The starting design was an 86-residue helical minibinder, modelled against an ArsR-family transcriptional regulator from Dictyoglomus.

Target sequence: MPKKENYTALSDEALQNMSDILKILAHPLRIKLIFILAQNSATVSDLLKILNVRQPNLSQHLTLLKRVKLLKTKREGKSVYYQLSHPEIRDLLESINEITKEIQR

Starting design: DDSEFQAALLKELEALGLNLEESMDYAVDTIGRRFGMSEKEIESFRRYVFREFAKFPEDFYDPGFTLEVLVEYVMDAYDNFLEAIQ

In silico complex, binder last:
Amino acid sequence: MPKKENYTALSDEALQNMSDILKILAHPLRIKLIFILAQNSATVSDLLKILNVRQPNLSQHLTLLKRVKLLKTKREGKSVYYQLSHPEIRDLLESINEITKEIQR
Amino acid sequence: DDSEFQAALLKELEALGLNLEESMDYAVDTIGRRFGMSEKEIESFRRYVFREFAKFPEDFYDPGFTLEVLVEYVMDAYDNFLEAIQ
């Protein structure tokens, strides 16, 4: 009998880890941050100008994304740039965007 | 690498049990000294950080503004402060 392998490939820990990342992605500003950073890395100053938000609010979102390692920082001279740790996350979000368009038809 | 420093600062703040303003003061002082600021420079940095708090205190009392976020905020403010004084 052929074995169904897909249900045995995902542990409870893997499911929890996936759930944790999805919860972090479940916010419009954090989604927007990922699309912005997929184009270019950016300083906090850059992000504040683009997003028209106050810094304490931005820091909340950046901290959450760094905690799950979707963002990292790189210091170049005097400036610190935020960048995507895993650029493929943009493609995941774009797929979700396409699904939302189909649902809302 | 700033991540080890930030983790240590967070652990210190958690142990101290300070209120919000005291925690921000502590973070400003600790970050300022870490990066070699003089007492005069730390005072300027404090005014810069607290300018946002003075204008929009509700942002800092948001439940999502945890001690971890506070540390990140002051670290990011340090980078902005350096940029602003050039």
């Amino acid at each position: 009998m052929p074995k169904k392998e897909n249900y045995t490939a995902l542990s409870d820990e893997a499911l929890q880890n996936m759930s944790d990342i999805l919860k972090i992605l479940a916010h419009p500003l954090r989604i927007k941050l990922i699309f912005i950073l997929a184009q270019n890395s950016a300083t906090v100053s850059d992000l504040l100008k683009i997003l028209n938000v106050r810094q304490p609010n931005l820091s909340q979102h950046l901290t959450l994304l760094k905690r799950v390692k979707l963002l990292k920082t790189k210091r170049e001279g005097k400036s610190v740039y935020y960048q995507l740790s895993h650029p493929e996350i943009r493609d995941l979000l774009e797929s979700i965007n396409e699904i939302t368009k189909e649902i809302q038809r | 690498d700033d991540s080890e420093f930030q983790a240590a600062l967070l652990k210190e703040l958690e142990a101290l049990g300070l209120n919000l303003e005291e925690s921000m003061d502590y973070a400003v002082d600790t970050i300022g000294r870490r990066f070699g600021m003089s007492e005069k420079e730390i005072e300027s940095f404090r005014r810069y950080v607290f300018r946002e708090f003075a204008k929009f205190p509700e942002d800092f009392y948001d439940p999502g503004f945890t001690l971890e976020v506070l540390v990140e905020y002051v670290m990011d403010a340090y980078d902005n402060f350096l940029e602003a004084i050039q």

The binder's fifth helix supplied most of the interface, lying across the target's helical residues from Gln55 to Arg67 and reaching its strand residues Arg75, Val80 and Tyr82. The fourth helix and neighboring loops covered target Arg54 and Pro56. All structures and binding outcomes here were predicted, and none was measured. Each trial made one change to the parent, meaning the best design up to that point.

## Trial 1: D79F

Predicted affinity rose sharply with D79F. Asp79, on the binder's fifth helix, had formed a salt bridge with target Arg75 and rested against Val80. Phenylalanine lay against both, while binder Phe35 and Leu82 gained contacts with target Arg75 and Lys78, respectively. Arginine offers a flat face and a carbon stem as well as a charge, so this patch probably suited a ring better than an acid. The variant became the parent.

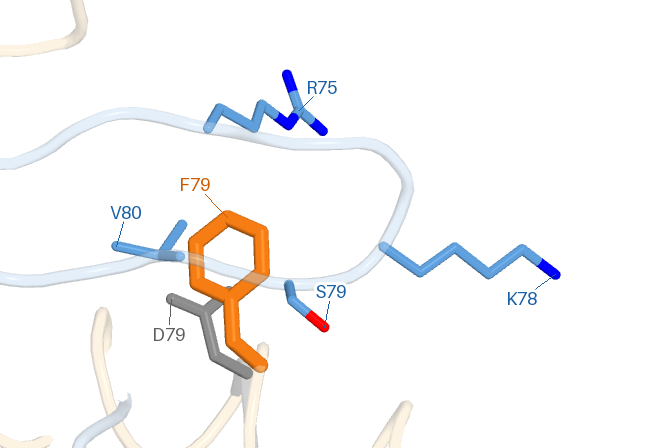
D79F, with the old side chain in gray, the new one in orange, and target Arg75, Lys78, Ser79 and Val80 in blue. These views use one predicted model apiece and draw its polar contacts as dashes; a bond that most other predictions lack is treated as absent in the text.

## Trial 2: D59W

D59W was computed to be strongly unfavorable. Asp59, in the binder's fourth helix, had paired with target Arg54 and touched Pro56. With tryptophan, the binder could not be placed reliably, perhaps because of the lost charge, the added bulk or both.

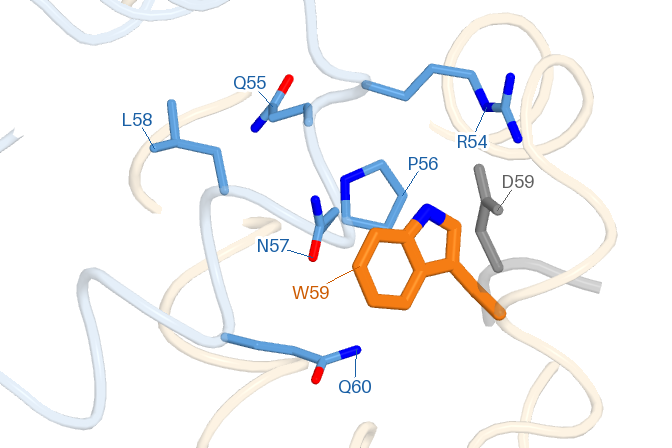
D59W laid onto the parent's pose, near target Arg54, Pro56 and Gln60.

## Trial 3: V69T

V69T was expected to hurt considerably. Val69, on the binder's fifth helix, sat against target Ser59, Gln60 and Thr63, and threonine lost the Thr63 contact. The two side chains have similar shapes, so the likely cost was putting a hydroxyl where a methyl had been sheltered from water.

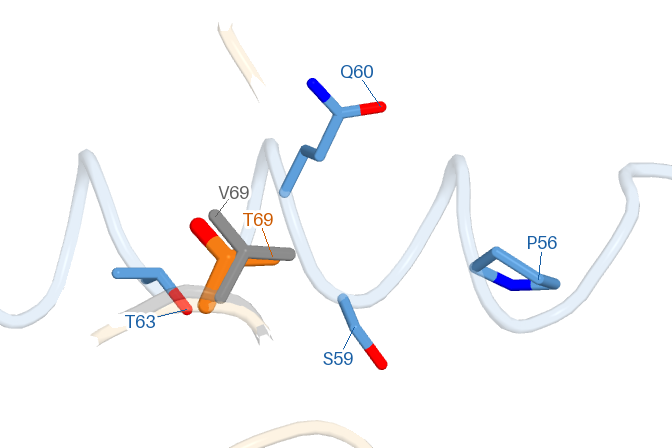
V69T among target Pro56, Ser59, Gln60 and Thr63.

## Trial 4: F79A

The predicted effect of F79A was negative. Where the binder's ring had covered target Arg75 and Val80, alanine only grazed Val80. This suggested that the ring itself contributed in trial 1, beyond any benefit of removing the acid.

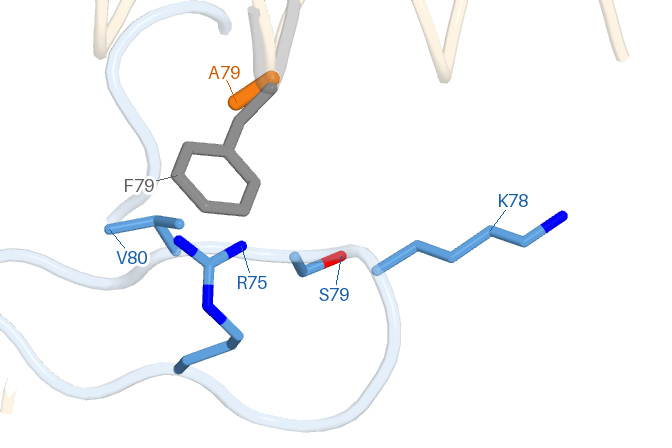
F79A beside target Arg75, Lys78, Ser79 and Val80.

## Trial 5: Y73F

With Y73F, predicted affinity fell steeply. Both residues at this fifth-helix position contacted target Gln55, Pro56 and Ser59 and had a backbone hydrogen bond with Gln55. Binder Phe79 lost its contact with target Arg75, but the local contacts did not explain why the hydroxyl mattered so much.

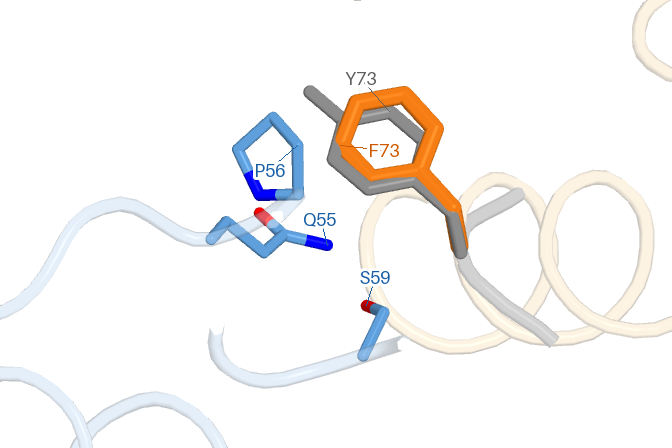
Y73F with target Gln55, Pro56 and Ser59.

## Trial 6: D62H

D62H left predicted affinity essentially unchanged and was not kept. Either side chain in this binder loop only brushed target Gln60, so there was apparently little to gain or lose.

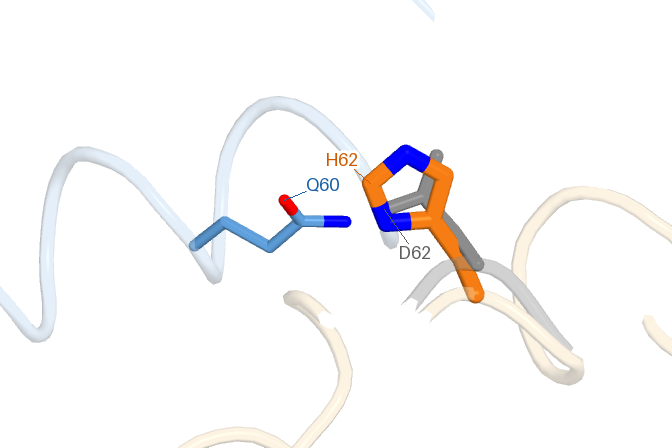
D62H near target Gln60.

## Trial 7: E72T

E72T was expected to enhance affinity. Glu72, on the binder's fifth helix, had made a salt bridge with target Lys66 and a hydrogen bond with Tyr82. Threonine gave those up, nestled against target Ser59 and Lys66, and hydrogen-bonded to Thr63 and Lys66. Binder Leu82 also lost touch with target Lys78. A short, branched side chain sacrifices less freedom on binding, which may have helped the new contacts outweigh these losses. The change was carried forward.

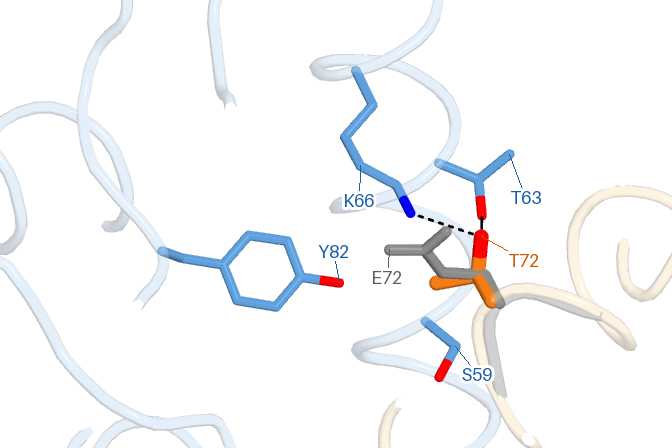
E72T among target Ser59, Thr63, Lys66 and Tyr82.

## Trial 8: R34Y

R34Y was computed to be neutral. Arg34, in the binder's second helix, had no consistent partner on the target, and tyrosine only skimmed target Arg75. Binder Phe79 and Leu82 picked up target Ser79 and Lys78, respectively, without evident benefit, so the parent stayed.

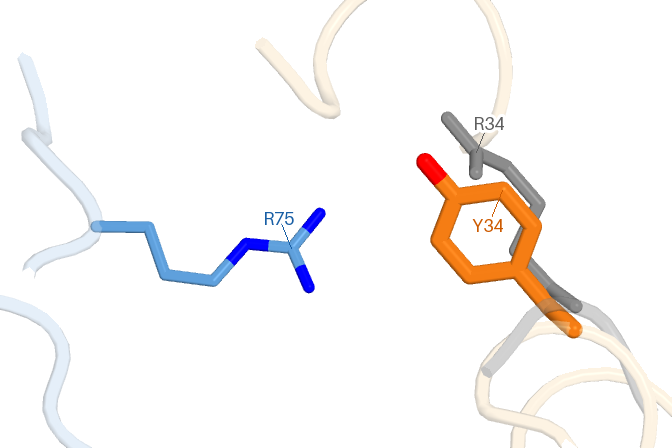
R34Y near target Arg75.

## Trial 9: F60R

Predicted affinity held about level with F60R. Phe60, in the binder's fourth helix, had leaned on target Pro56, whereas arginine made no lasting contact. The backbone hydrogen bond between binder Tyr73 and target Gln55 also disappeared. Binder Phe53 and Phe56 now met Pro56, however, and may have compensated. The change was not adopted.

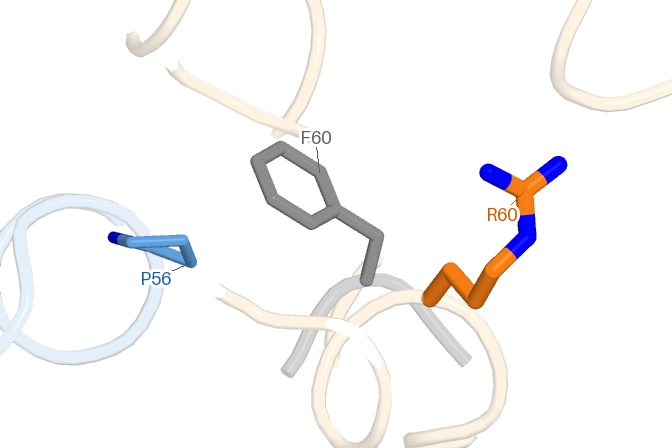
F60R beside target Pro56.

## Trial 10: E83Y

E83Y was expected to reduce affinity. In the parent, Glu83 near the end of the fifth helix hydrogen-bonded to target Ser45. Tyrosine found no stable partner, so losing that bond was the likely cost.

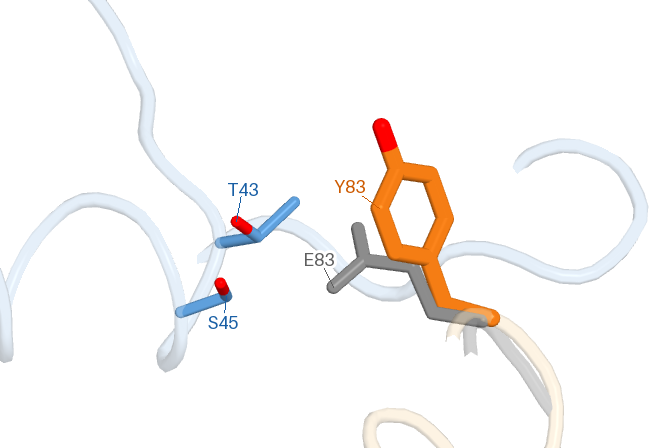
E83Y with target Thr43 and Ser45.

## Trial 11: V69D

V69D had a large negative predicted effect. Aspartate stayed against target Gln60 and hydrogen-bonded to Thr63, but it lost valine's close fit with Ser59 and Thr63. Binder Tyr73 also came off Ser59. New contacts from binder Gly64 and Phe65 to target Gln60 did not make up the difference, probably because partly burying a charge is expensive.

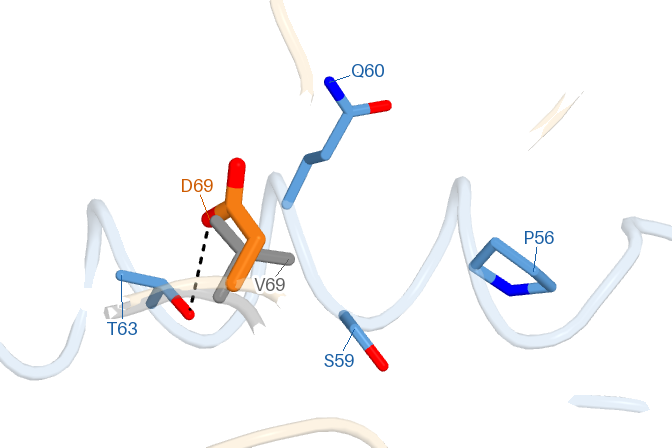
V69D among target Pro56, Ser59, Gln60 and Thr63.

## Trial 12: E83T

Predicted affinity fell with E83T. The binder again lost its hydrogen bond to target Ser45 and gained nothing in exchange. Threonine can form such bonds, but it was presumably too short to reach.

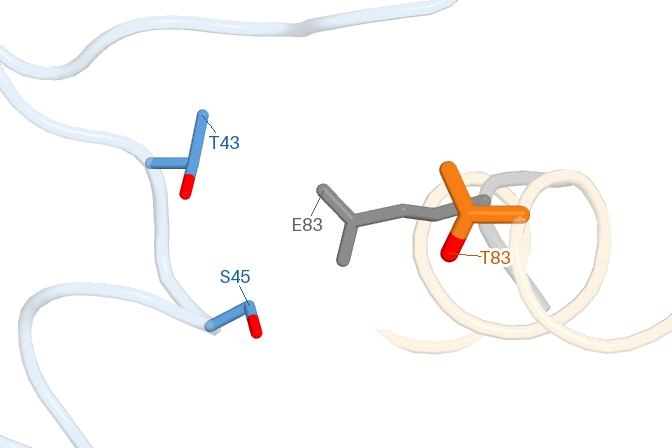
E83T with target Thr43 and Ser45.

## Trial 13: V69Y

V69Y was computed to be highly unfavorable, and no dependable binding pose emerged. The space valine filled against target Ser59, Gln60 and Thr63 was probably too small for a ring. Taken with threonine and aspartate, this pointed to limits on both size and polarity.

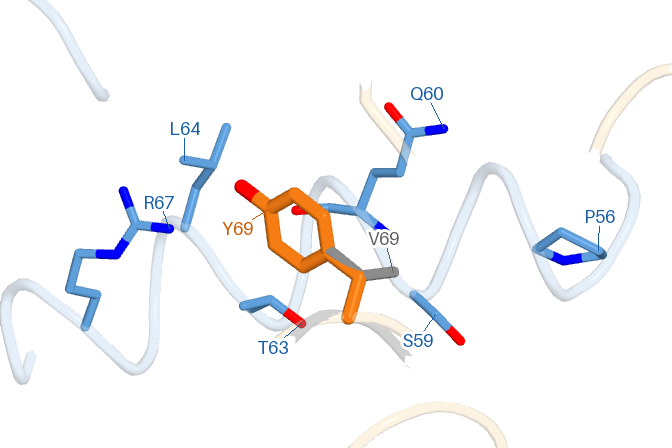
V69Y laid onto the parent's pose, near target Ser59, Gln60, Thr63 and Leu64.

## Trial 14: E68Q

E68Q was expected to hurt. Glutamine preserved this fifth-helix position's contact with target Thr63 but lost the salt bridge to Arg67. Since the two side chains are nearly the same size, the charge appeared to be what counted.

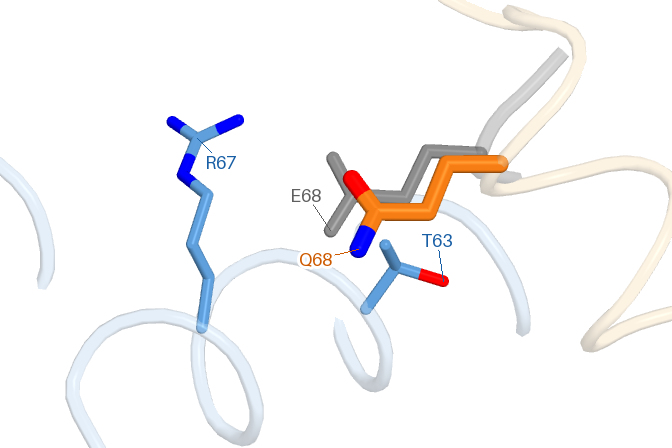
E68Q beside target Thr63 and Arg67.

## Trial 15: E58V

E58V was expected to reduce affinity greatly. Glu58, in the binder's fourth helix, had only a glancing contact with target Arg54, yet the variant could not be positioned with confidence. That contact hardly explained the result. Valine's poor helix-forming tendency or weaker attraction to this basic surface might have contributed.

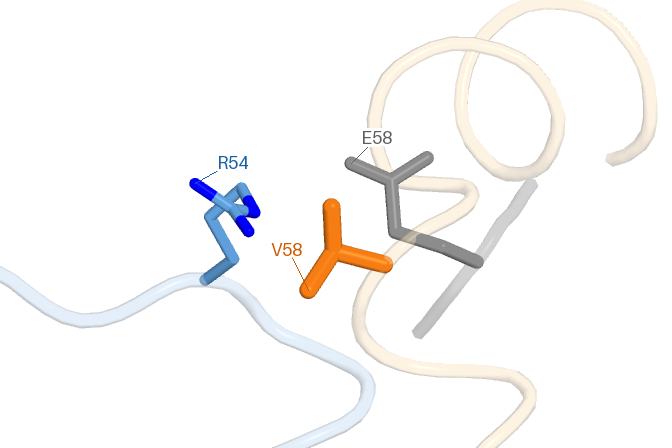
E58V laid onto the parent's pose, near target Arg54.

## Trial 16: N80L

The predicted effect of N80L was positive. Asn80, on the binder's fifth helix, had hydrogen-bonded to target Gln55. Leucine instead settled against target Val44, Ser45, Leu48 and Gln55, while binder Phe79 and Leu82 gained target Ser79 and Lys78, respectively. Covering the nonpolar Val44 and Leu48 was plausibly worth more than the hydrogen bond. This became the new parent.

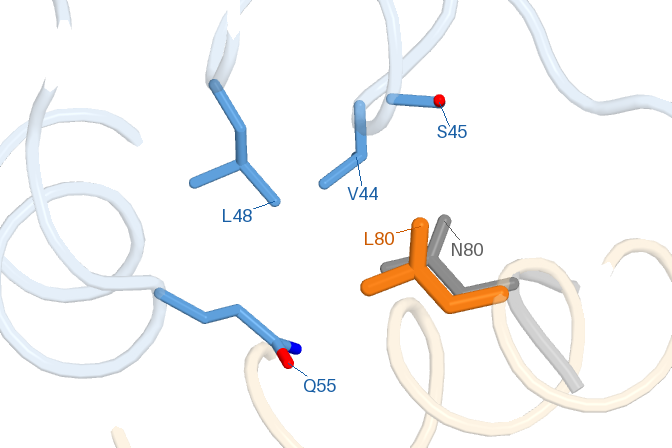
N80L among target Val44, Ser45, Leu48 and Gln55.

## Trial 17: G64Y

G64Y made no appreciable difference to predicted affinity and was left out. Like glycine, tyrosine in this binder loop made only marginal contact with target Gln60, so the ring seemed to add little useful surface.

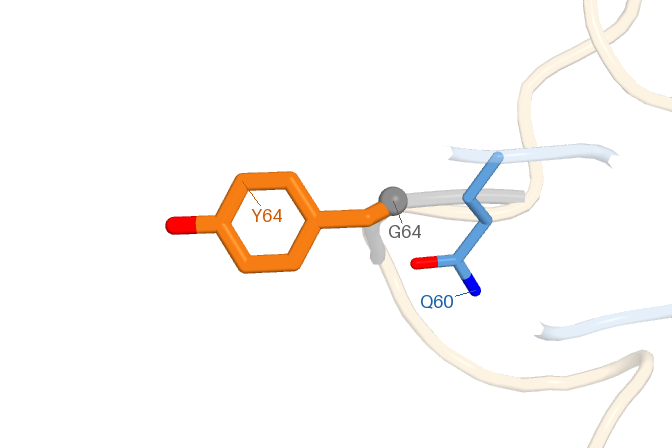
G64Y near target Gln60.

## Trial 18: E83Y

E83Y, now made in the parent carrying Leu80, was again computed to be unfavorable. As before, the hydrogen bond to target Ser45 vanished and tyrosine found nothing to replace it, suggesting that the nearby leucine had not made the glutamate dispensable.

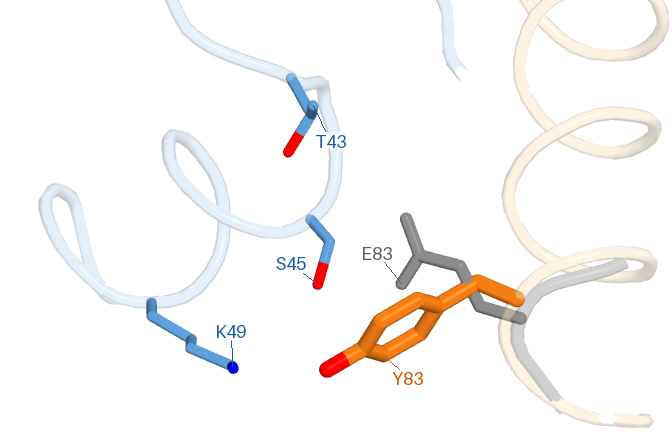
E83Y with target Thr43, Ser45 and Lys49.

## The resulting design

The best design came from trial 16 and combined D79F, E72T and N80L. Its predicted affinity was far above that of the start, and its interface was modelled with confidence.

Final design: DDSEFQAALLKELEALGLNLEESMDYAVDTIGRRFGMSEKEIESFRRYVFREFAKFPEDFYDPGFTLEVLVTYVMDAYFLFLEAIQ

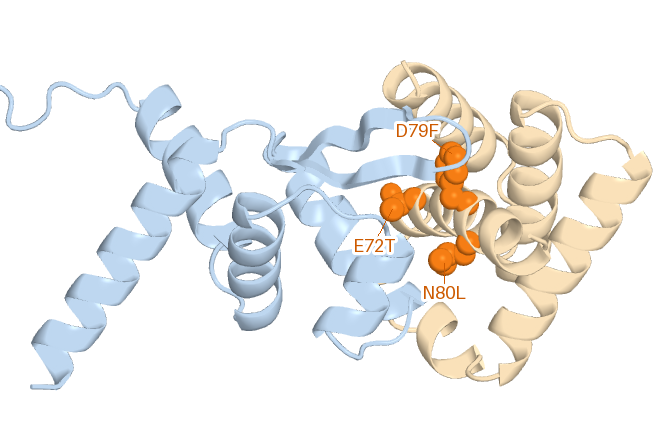
The final complex, with the target in pale blue, the binder in pale orange, and the side chains changed by E72T, D79F and N80L as orange spheres.

Against this target, the predictions favored a binder whose fifth helix carried well-fitted nonpolar side chains: a compact Val69 against target Ser59, Gln60 and Thr63, an aromatic Phe79 over target Arg75 and Val80, and Leu80 on target Val44 and Leu48. Between them, the binder did best with a short, hydrogen-bonding Thr72 and with Tyr73, hydroxyl included.

Around that core, the predictions favored binder acids, with Asp59 facing target Arg54, Glu68 facing Arg67 and Glu83 reaching Ser45. Binder Glu58 was also worth keeping, for less clear reasons, while positions 34, 60, 62 and 64 each tolerated the one substitution tried. The changes to avoid were adding polarity or bulk at 69, shrinking 79 to alanine, removing the hydroxyl at 73, and replacing those surrounding acids with uncharged residues.